Researcher: A loop cysteine, with a proline right beside it, marks the site on our target, a TusA-related sulfurtransferase from Pseudomonadales.

The target sequence is: MSEPIIVDARRLLCPLPVIRLQQAVKKAPKGSLIRVLATDPGVQNDIPAWCRVHQLQVVRLEQIDREWVVEVQA

The starting nanobody, numbered sequentially rather than by an antibody scheme, is: EVQLVESGGGLVQPGGSLRLSCAASGRTSSTAAYGWFRQAPGKGRELVASIFVIGGLTYYPDSVEGRFTISRDNAKRMVYLQMNSLRAEDTAVYYCAAVGEEAESESDFYWGQGTQVTVSS

Computed backbone of the complex, before any changes:
């Protein structure tokens, strides 16, 4: 499988990281891994909640050095 | 092409309640989310509530969680912010924002002109 699709949402406040993820999901080939980079801690709650509503799987959710990395299976 | 007009701001005592309203007009069919932001003098603008159009998912930062509630009336094209248990630190200009499906930054949002909320004895 290819490299993940990167969505750089650092320095963006909610709801923008989720909106950027939504844009990427619309464009992504089925089965793609999408990696969202964010600094707003709200993404730890709102990305998984958004994914639940849209029946997408969150496969990674971590905080690294004050940044969040969230990976979603399109 | 979305126009937003806030109302409902005013002076209120600590512990009091206030309901802000935001009337949306124009081309709203591509709006993905609405938000309320606030800006106190000398401070940056901060999000206090957001609501997604599809699914109705809401988000609140810790500073207002449990005290503020965002809601929508789709038929009236209204967005509301119910503010309870108000504190002096909630004093700010409150802005309604519409976030389009293609927004990439806050500069892409549609903003209202703002409404002043003052919490003071």
């Amino acid at each position: 499988m290819s490299e993940p699709i990167i969505v750089d949402a650092r320095r963006l406040l909610c709801p923008l990281p989720v909106i950027r993820l939504q844009q990427a999901v619309k464009k992504a080939p089925k089965g793609s891994l999408i990696r969202v980079l964010a600094t707003d801690p709200g993404v730890q709650n709102d990305i998984p909640a958004w994914c639940r509503v849209h029946q997408l799987q969150v496969v990674r959710l971590e905080q690294i050095d004050r940044e969040w990395v969230v990976e979603v299976q399109a | 092409e979305v126009q937003l007009v806030e109302s409902g701001g005013g002076l209120v005592q600590p512990g009091g309640s206030l309901r802000l309203s935001c009337a949306a007009s124009g081309r709203t069919s591509s709006t993905a989310a609405y938000g309320w932001f606030r800006q106190a003098p000398g401070k940056g603008r901060e999000l206090v509530a957001s609501i997604f159009v599809i699914g109705g998912l809401t988000y609140y930062p810790d500073s207002v969680e449990g005290r503020f509630t965002i809601s929508r009336d789709n038929a009236k094209r209204m967005v509301y912010l119910q503010m309870n248990s108000l504190r002096a630190e909630d004093t700010a200009v409150y802005y309604c924002a519409a976030v389009g499906e293609e927004a990439e930054s806050e500069s892409d949002f549609y903003w209202g002109q703002g409404t002043q909320v003052t919490v003071s004895s």

How do they meet?

Modeller: The structures and binding changes are all computed predictions, not measurements. In the binder's CDR2, Phe52 rests on target Pro15, Val18 and Ile19, while Leu57 and Tyr59 reach toward the helix bearing target Trp50. CDR3 lies along another target helix, from Leu16 to Lys26. Each variant alters the running best, initially this nanobody, and only improvements are carried forward.

Researcher: Judge the p.Phe52Pro variant: does binding to the target drop?

Modeller: Yes, predicted binding drops sharply. The ring that covered target Pro15, Val18 and Ile19 is gone, and no reliable binding arrangement emerges. Proline probably leaves that hydrophobic patch unfilled and may also distort CDR2.

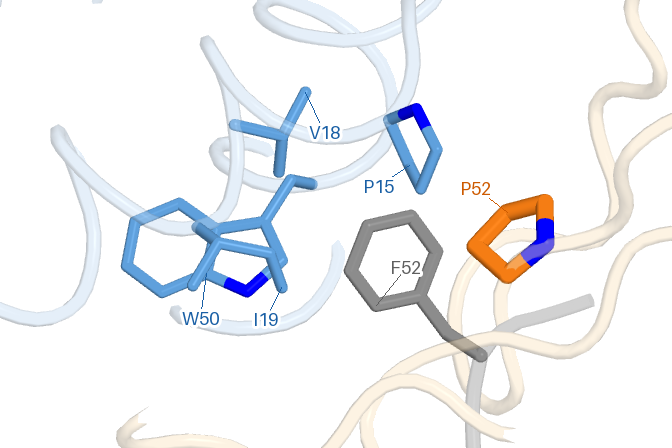
The p.Phe52Pro substitution, old side chain gray and new orange, with target Pro15, Val18, Ile19 and Trp50 in blue. Dashes in these pictures mark polar contacts in a single prediction; the discussion ignores those that don't recur across predictions.

Researcher: Would p.Ser105Leu + p.Glu106Asp be preferred over the running best?

Modeller: No; neither is predicted to bind better. In CDR3, Leu105 grazes target Leu12 as well as Leu16, while the shorter Asp106 stays near target Leu16 but leaves Leu13. These contacts are marginal before and after, which may explain the tie.

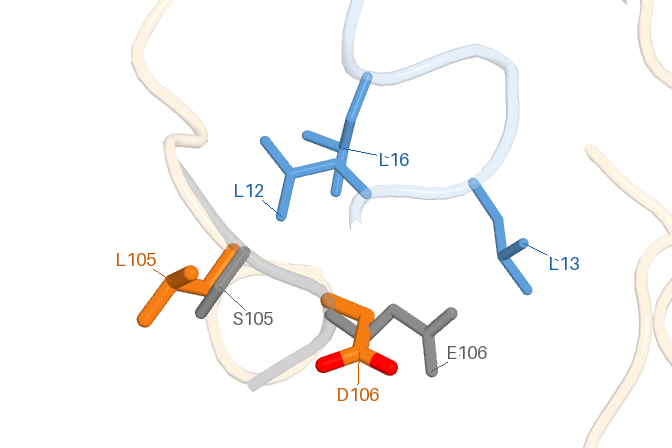
The p.Ser105Leu and p.Glu106Asp substitutions beside target Leu12, Leu13 and Leu16.

Researcher: Where does p.Ala33Thr + p.Leu57Ser + p.Tyr59Arg + p.Ser105Ala land relative to the running best?

Modeller: Below it in predicted binding. Binder Ala33 lay against target Pro15, Leu57 against target Ala49 and Trp50, and Tyr59 against target Cys14 and Gly42. Serine and arginine may suit that packing poorly, but the new arrangement is uncertain and no substitution is isolated.

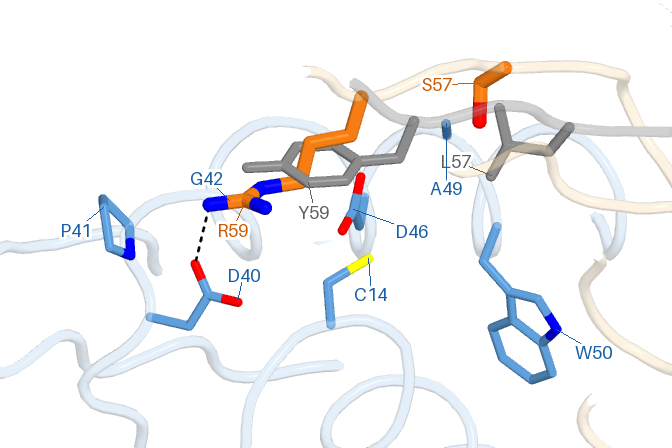
The p.Leu57Ser and p.Tyr59Arg substitutions with target Cys14, Gly42, Asp46, Ala49 and Trp50.

Researcher: Judge p.Phe52Trp + p.Gly55Val + p.Leu57Phe + p.Tyr59Leu: does binding drop?

Modeller: Yes, it drops in the model, and the nanobody cannot be placed reliably. These CDR2 substitutions are hydrophobic but change its shape. Tryptophan might crowd the patch around target Pro15, or valine might strain the turn where Gly55 skimmed target Val53.

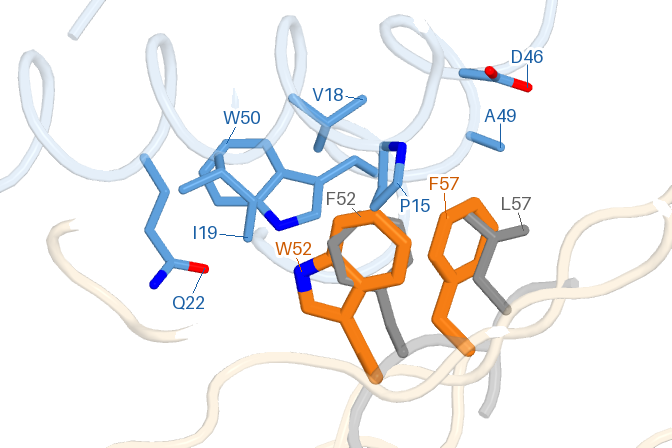
The p.Phe52Trp and p.Leu57Phe substitutions with target Pro15, Val18, Ile19, Ala49 and Trp50.

Researcher: Would p.Phe52Ser + p.Val99Ile + p.Glu102Tyr + p.Ser105Leu be preferred for engaging the target?

Modeller: No, the running best is predicted to bind far better. Binder Phe52 and Val99 both covered target Pro15 and Ile19, whereas the other substituted positions were peripheral. A small, polar serine plausibly leaves a gap, though there is no dependable structure to confirm it.

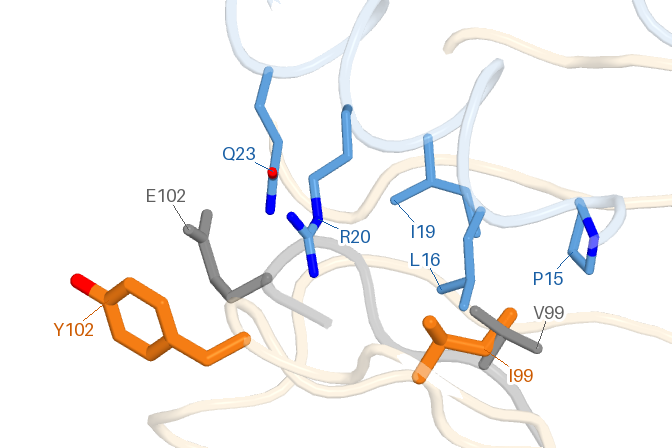
The p.Val99Ile and p.Glu102Tyr substitutions with target Pro15, Leu16, Ile19, Arg20 and Gln23.

Researcher: Where does p.Ser50Arg + p.Phe52Asn + p.Leu57Asp + p.Glu104Leu land?

Modeller: Below the running best, by prediction, with its contacts unresolved. Polar groups replace binder Phe52 and Leu57, and a long arginine enters near target Pro15. Burying such groups against nonpolar surface is costly, which could mask any effect of Leu104 in CDR3.

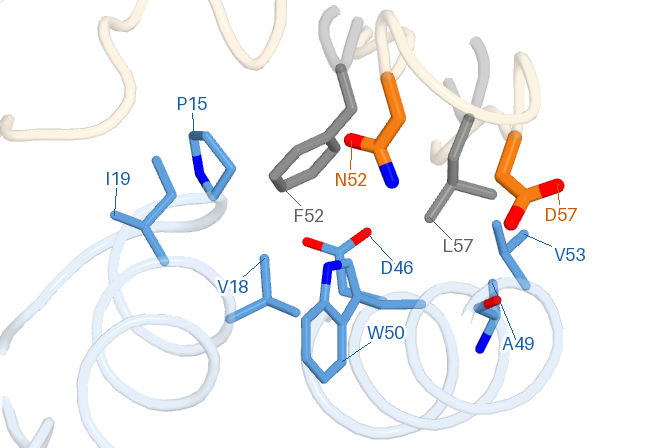
The p.Phe52Asn and p.Leu57Asp substitutions with target Pro15, Val18, Ile19, Asp46 and Trp50.

Researcher: Judge p.Ile54Arg + p.Leu57Tyr + p.Glu101Leu + p.Ser105Ala: does binding drop?

Modeller: Yes, it is expected to drop. Leucine cannot keep the salt bridge from binder Glu101 to target Lys26, and larger side chains arrive near target His54 and Trp50. Either lost charge pairing or crowding could contribute; the modelled complex is too uncertain to tell.

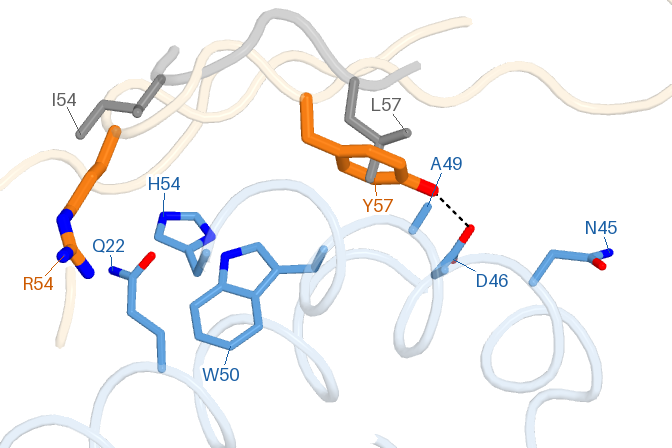
The p.Ile54Arg and p.Leu57Tyr substitutions with target Gln22, Ala49, Trp50 and His54.

Researcher: Would p.Phe109Leu be preferred over the running best?

Modeller: No; neither binds better in the predictions. Leucine keeps the contact with target Leu16. Binder Phe52 gains target Trp50 and binder Glu104 gains target Arg20, while binder Ala33 leaves target Pro15 and the salt bridge to target Lys26 breaks. Gains and losses may cancel.

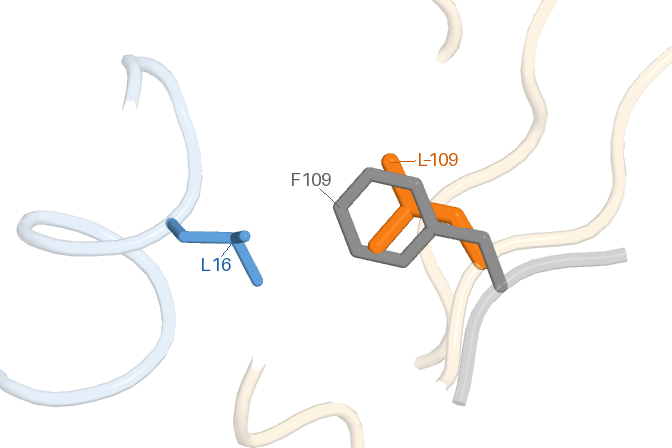
The p.Phe109Leu substitution beside target Leu16.

Researcher: Where does p.Ala32Tyr + p.Glu102Tyr + p.Glu104Thr + p.Glu106Asp land?

Modeller: Far below the running best in computed binding, with no trustworthy placement. The original residues only brushed the target, so lost contacts do not explain it. Tyrosine may be too bulky where binder Ala32 approached target Ile19, but that is conjecture.

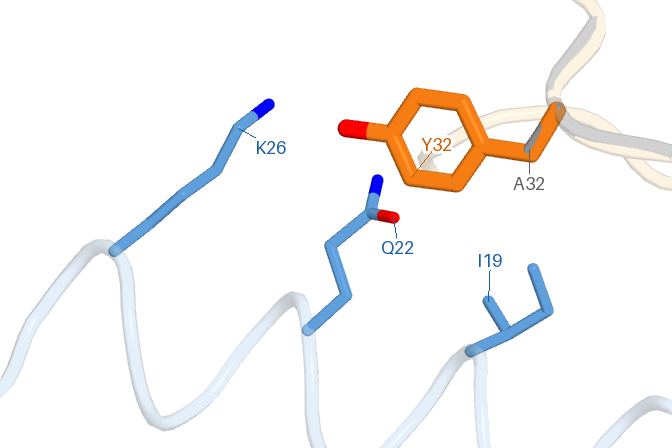
The p.Ala32Tyr substitution, overlaid on the earlier pose, with target Ile19, Gln22 and Lys26.

Researcher: Judge p.Gly55Arg + p.Gly100Asp + p.Ala103Leu + p.Ser105Asn: does binding drop?

Modeller: Yes, predicted binding falls steeply. Binder Ala103 hydrogen-bonded through its backbone to target Gln23, and the others made glancing contacts. Replacing flexible glycines and enlarging that alanine could reshape the loops, although the new geometry is undetermined.

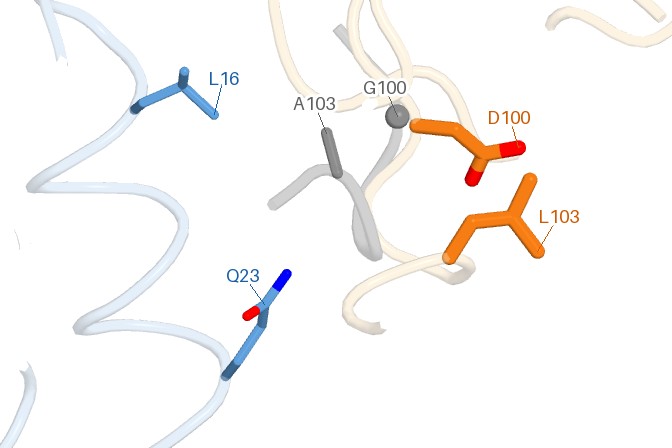
The p.Gly100Asp and p.Ala103Leu substitutions, overlaid on the earlier pose, with target Leu16 and Gln23.

Researcher: Would p.Tyr59Val be preferred for engaging the target?

Modeller: No; modelled binding is about equal. Valine still meets target Cys14 and exchanges Gly42 for Asp46, while binder Ala33 loses target Pro15. The tyrosine ring therefore seems dispensable, but the starting design remains the running best.

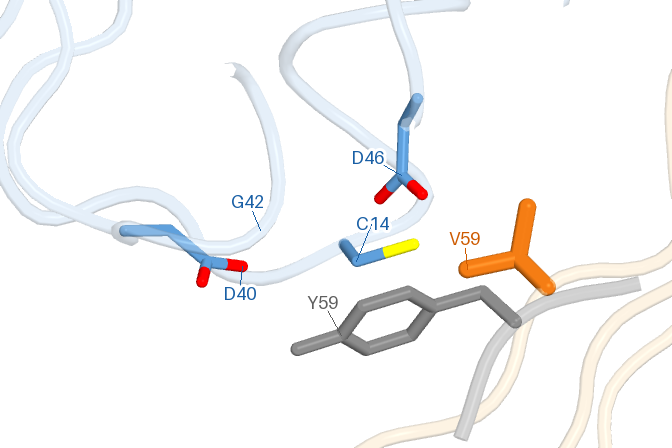
The p.Tyr59Val substitution with target Cys14, Asp40, Gly42 and Asp46.

Researcher: Where does p.Gly100Asp + p.Glu104Leu land relative to the running best?

Modeller: Above it in predicted binding, so both are carried forward. Binder Glu104 only skirted target Leu12, Leu16 and Arg20; Leu104 lies against that arginine and hydrogen-bonds to it through its own backbone. Leucine may suit arginine's nonpolar stem. Binder Asp100, like the glycine, just grazes target Ile19, but could help shape the loop. Each appeared earlier in a losing combination, so such losses need not condemn every member.

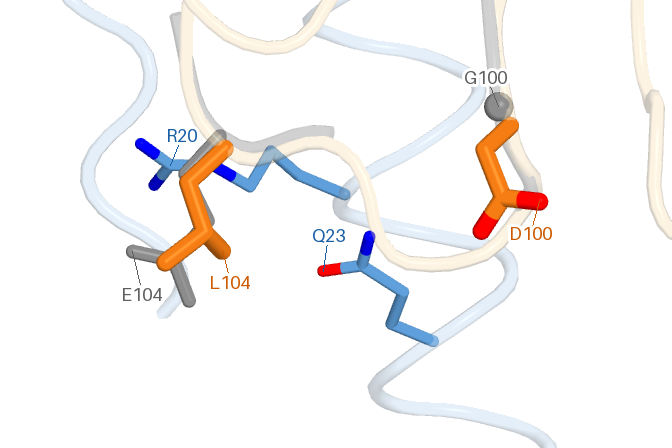
The p.Gly100Asp and p.Glu104Leu substitutions with target Arg20 and Gln23.

Researcher: Judge p.Ala32Glu + p.Leu57Phe + p.Tyr59Asn + p.Glu102Tyr: does binding drop?

Modeller: No, predicted binding climbs greatly, and this becomes the running best. In CDR1, Glu32 settles on target Ile19, which alanine hardly reached, and hydrogen-bonds to target Gln22. Phe57 extends leucine's coverage of target Ala49 and Trp50 to Asp46 and Val53. Asn59 gives up tyrosine's contact with target Cys14 but hydrogen-bonds to target Asn45, Asp46 and the Gly42 backbone. Tyr102 remains peripheral.

Elsewhere, binder Phe37 and Glu106 gain target Leu13, while binder Phe52 loses target Ile19. A broad ring on the helix and a small amide at its polar end look complementary, though no single substitution can take the credit.

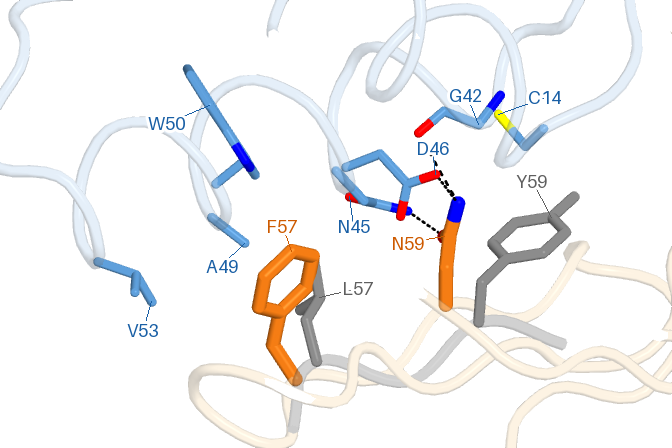
The p.Leu57Phe and p.Tyr59Asn substitutions with target Gly42, Asn45, Asp46, Ala49, Trp50 and Val53.

Researcher: Would p.Ile54Tyr + p.Glu101Gln be preferred over the running best?

Modeller: No, the running best is expected to bind much better. Glutamine resembles binder Glu101 in shape but lacks the charge that paired with target Lys26. Tyrosine also adds bulk where Ile54 skimmed target Val53 and His54. Either could be responsible, and no convincing complex emerges.

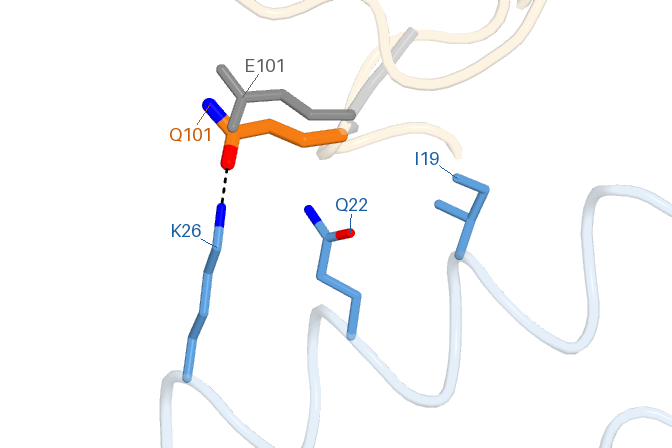
The p.Glu101Gln substitution with target Ile19, Gln22 and Lys26.

Researcher: Where does p.Phe52Lys + p.Phe109Ile land?

Modeller: Far below the running best in the model, without a settled arrangement. Binder Phe52 covered target Pro15 and Val18, and Phe109 met target Leu16. Since leucine was tolerated at 109, I suspect the charged lysine on a hydrophobic patch, although isoleucine's different branching could matter too.

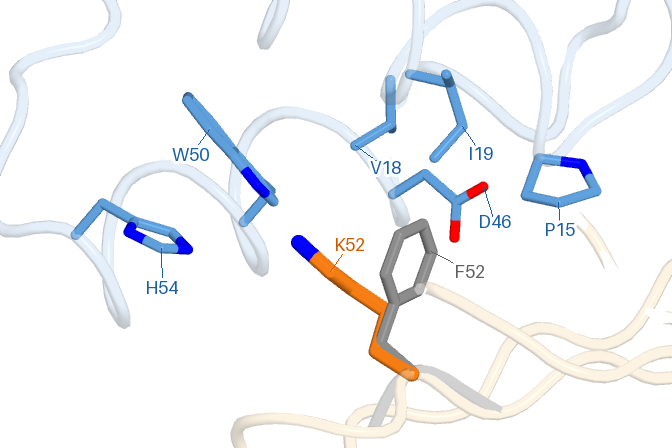
The p.Phe52Lys substitution, overlaid on the earlier pose, with target Pro15, Val18, Ile19 and Trp50.

Researcher: Judge the p.Glu106Leu variant: does binding drop?

Modeller: No, it is predicted to climb, and Leu106 joins the running best. Glutamate lay against target Leu13 and hydrogen-bonded to its backbone; leucine instead nestles against target Leu16. Binder Ala33 also loses target Pro15. Pairing leucines probably repays these losses, partly because no charged group has to shed its water.

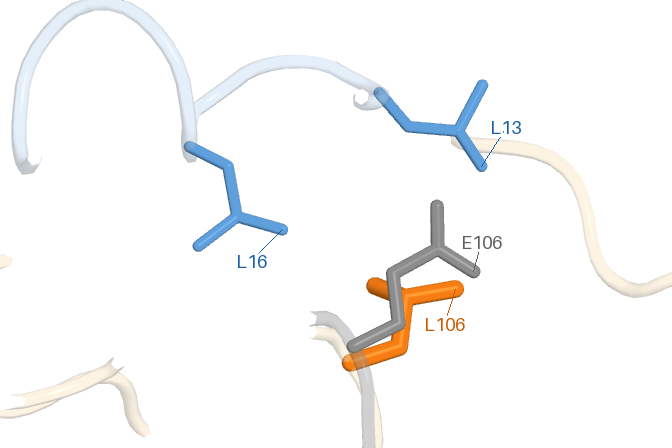
The p.Glu106Leu substitution with target Leu13 and Leu16.

Researcher: Would p.Leu104Phe + p.Phe109Trp be preferred for engaging the target?

Modeller: No, computed binding strongly favors the running best. Phe104 keeps the interactions with target Arg20 and adds Gln23, Trp109 still meets target Pro15 and Leu16, and binder Ala33 regains that proline. Binder Asn59 does lose its hydrogen bond to target Gly42. The larger rings may shift the fit, but the contacts hardly explain so large a fall.

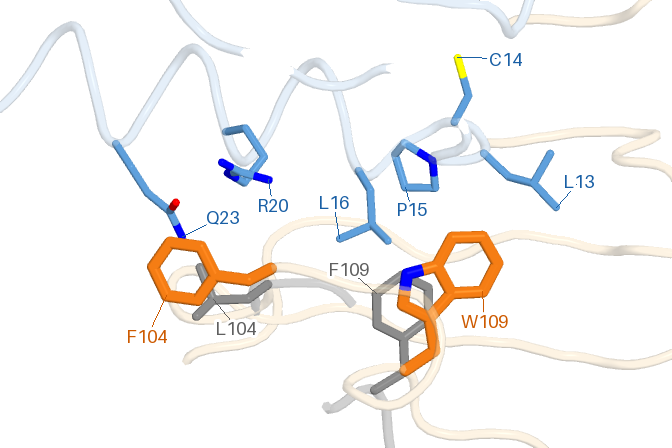
The p.Leu104Phe and p.Phe109Trp substitutions with target Pro15, Leu16, Arg20 and Gln23.

Researcher: Where does p.Asp100Ser + p.Ala103Lys + p.Leu104Ser + p.Leu106Asp land?

Modeller: Far below the running best in predicted binding, with its placement unclear. The leucines that met target Arg20 and Leu16 become short and polar, and lysine brings positive charge near that arginine. Lost packing and repulsion are both plausible.

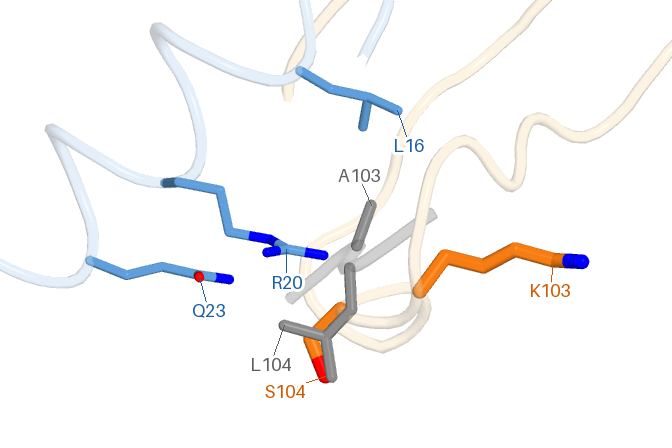
The p.Ala103Lys and p.Leu104Ser substitutions with target Leu16, Arg20 and Gln23.

Researcher: Which design is best overall?

Modeller: The one carrying p.Ala32Glu + p.Leu57Phe + p.Tyr59Asn + p.Gly100Asp + p.Glu102Tyr + p.Glu104Leu + p.Glu106Leu. It is predicted to bind far better than the start, with a confidently modelled interface.

Its sequence is: EVQLVESGGGLVQPGGSLRLSCAASGRTSSTEAYGWFRQAPGKGRELVASIFVIGGFTNYPDSVEGRFTISRDNAKRMVYLQMNSLRAEDTAVYYCAAVDEYALSLSDFYWGQGTQVTVSS

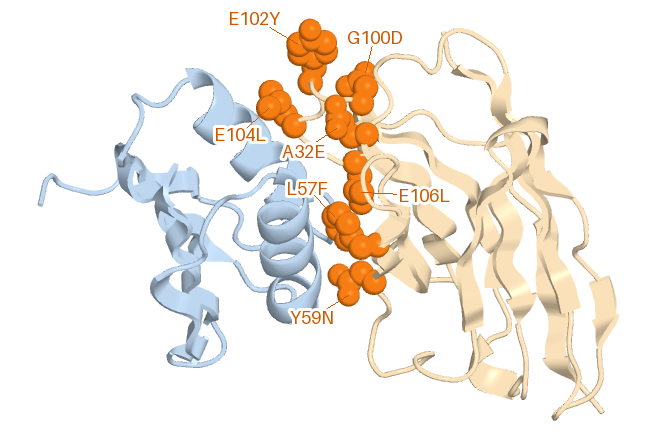
The final complex, target pale blue and binder pale orange, with side chains that differ from the start as orange spheres.

Researcher: What does this target want from a binder?

Modeller: The predictions favor a fitted hydrophobic centre: binder Phe52 on target Pro15 and Val18, Phe57 on the helix around target Trp50, Leu104 along target Arg20, and Leu106 and Phe109 against target Leu16. Of the retained substitutions, only Leu106 shows its benefit in isolation.

Around that centre, they favor matched polar partners: binder Asn59 for target Gly42, Asn45 and Asp46, Glu32 for target Gln22, and a negative Glu101 for target Lys26, with the CDR3 backbone bonding to target Arg20 and Gln23.

They argue against replacing binder Phe52 or neutralizing Glu101, since every variant doing so fares worse, usually alongside other substitutions. They also disfavor a combination that swaps the CDR3 leucines for short polar residues, and enlarging binder positions 104 and 109 together. Fit appears to matter more than bulk.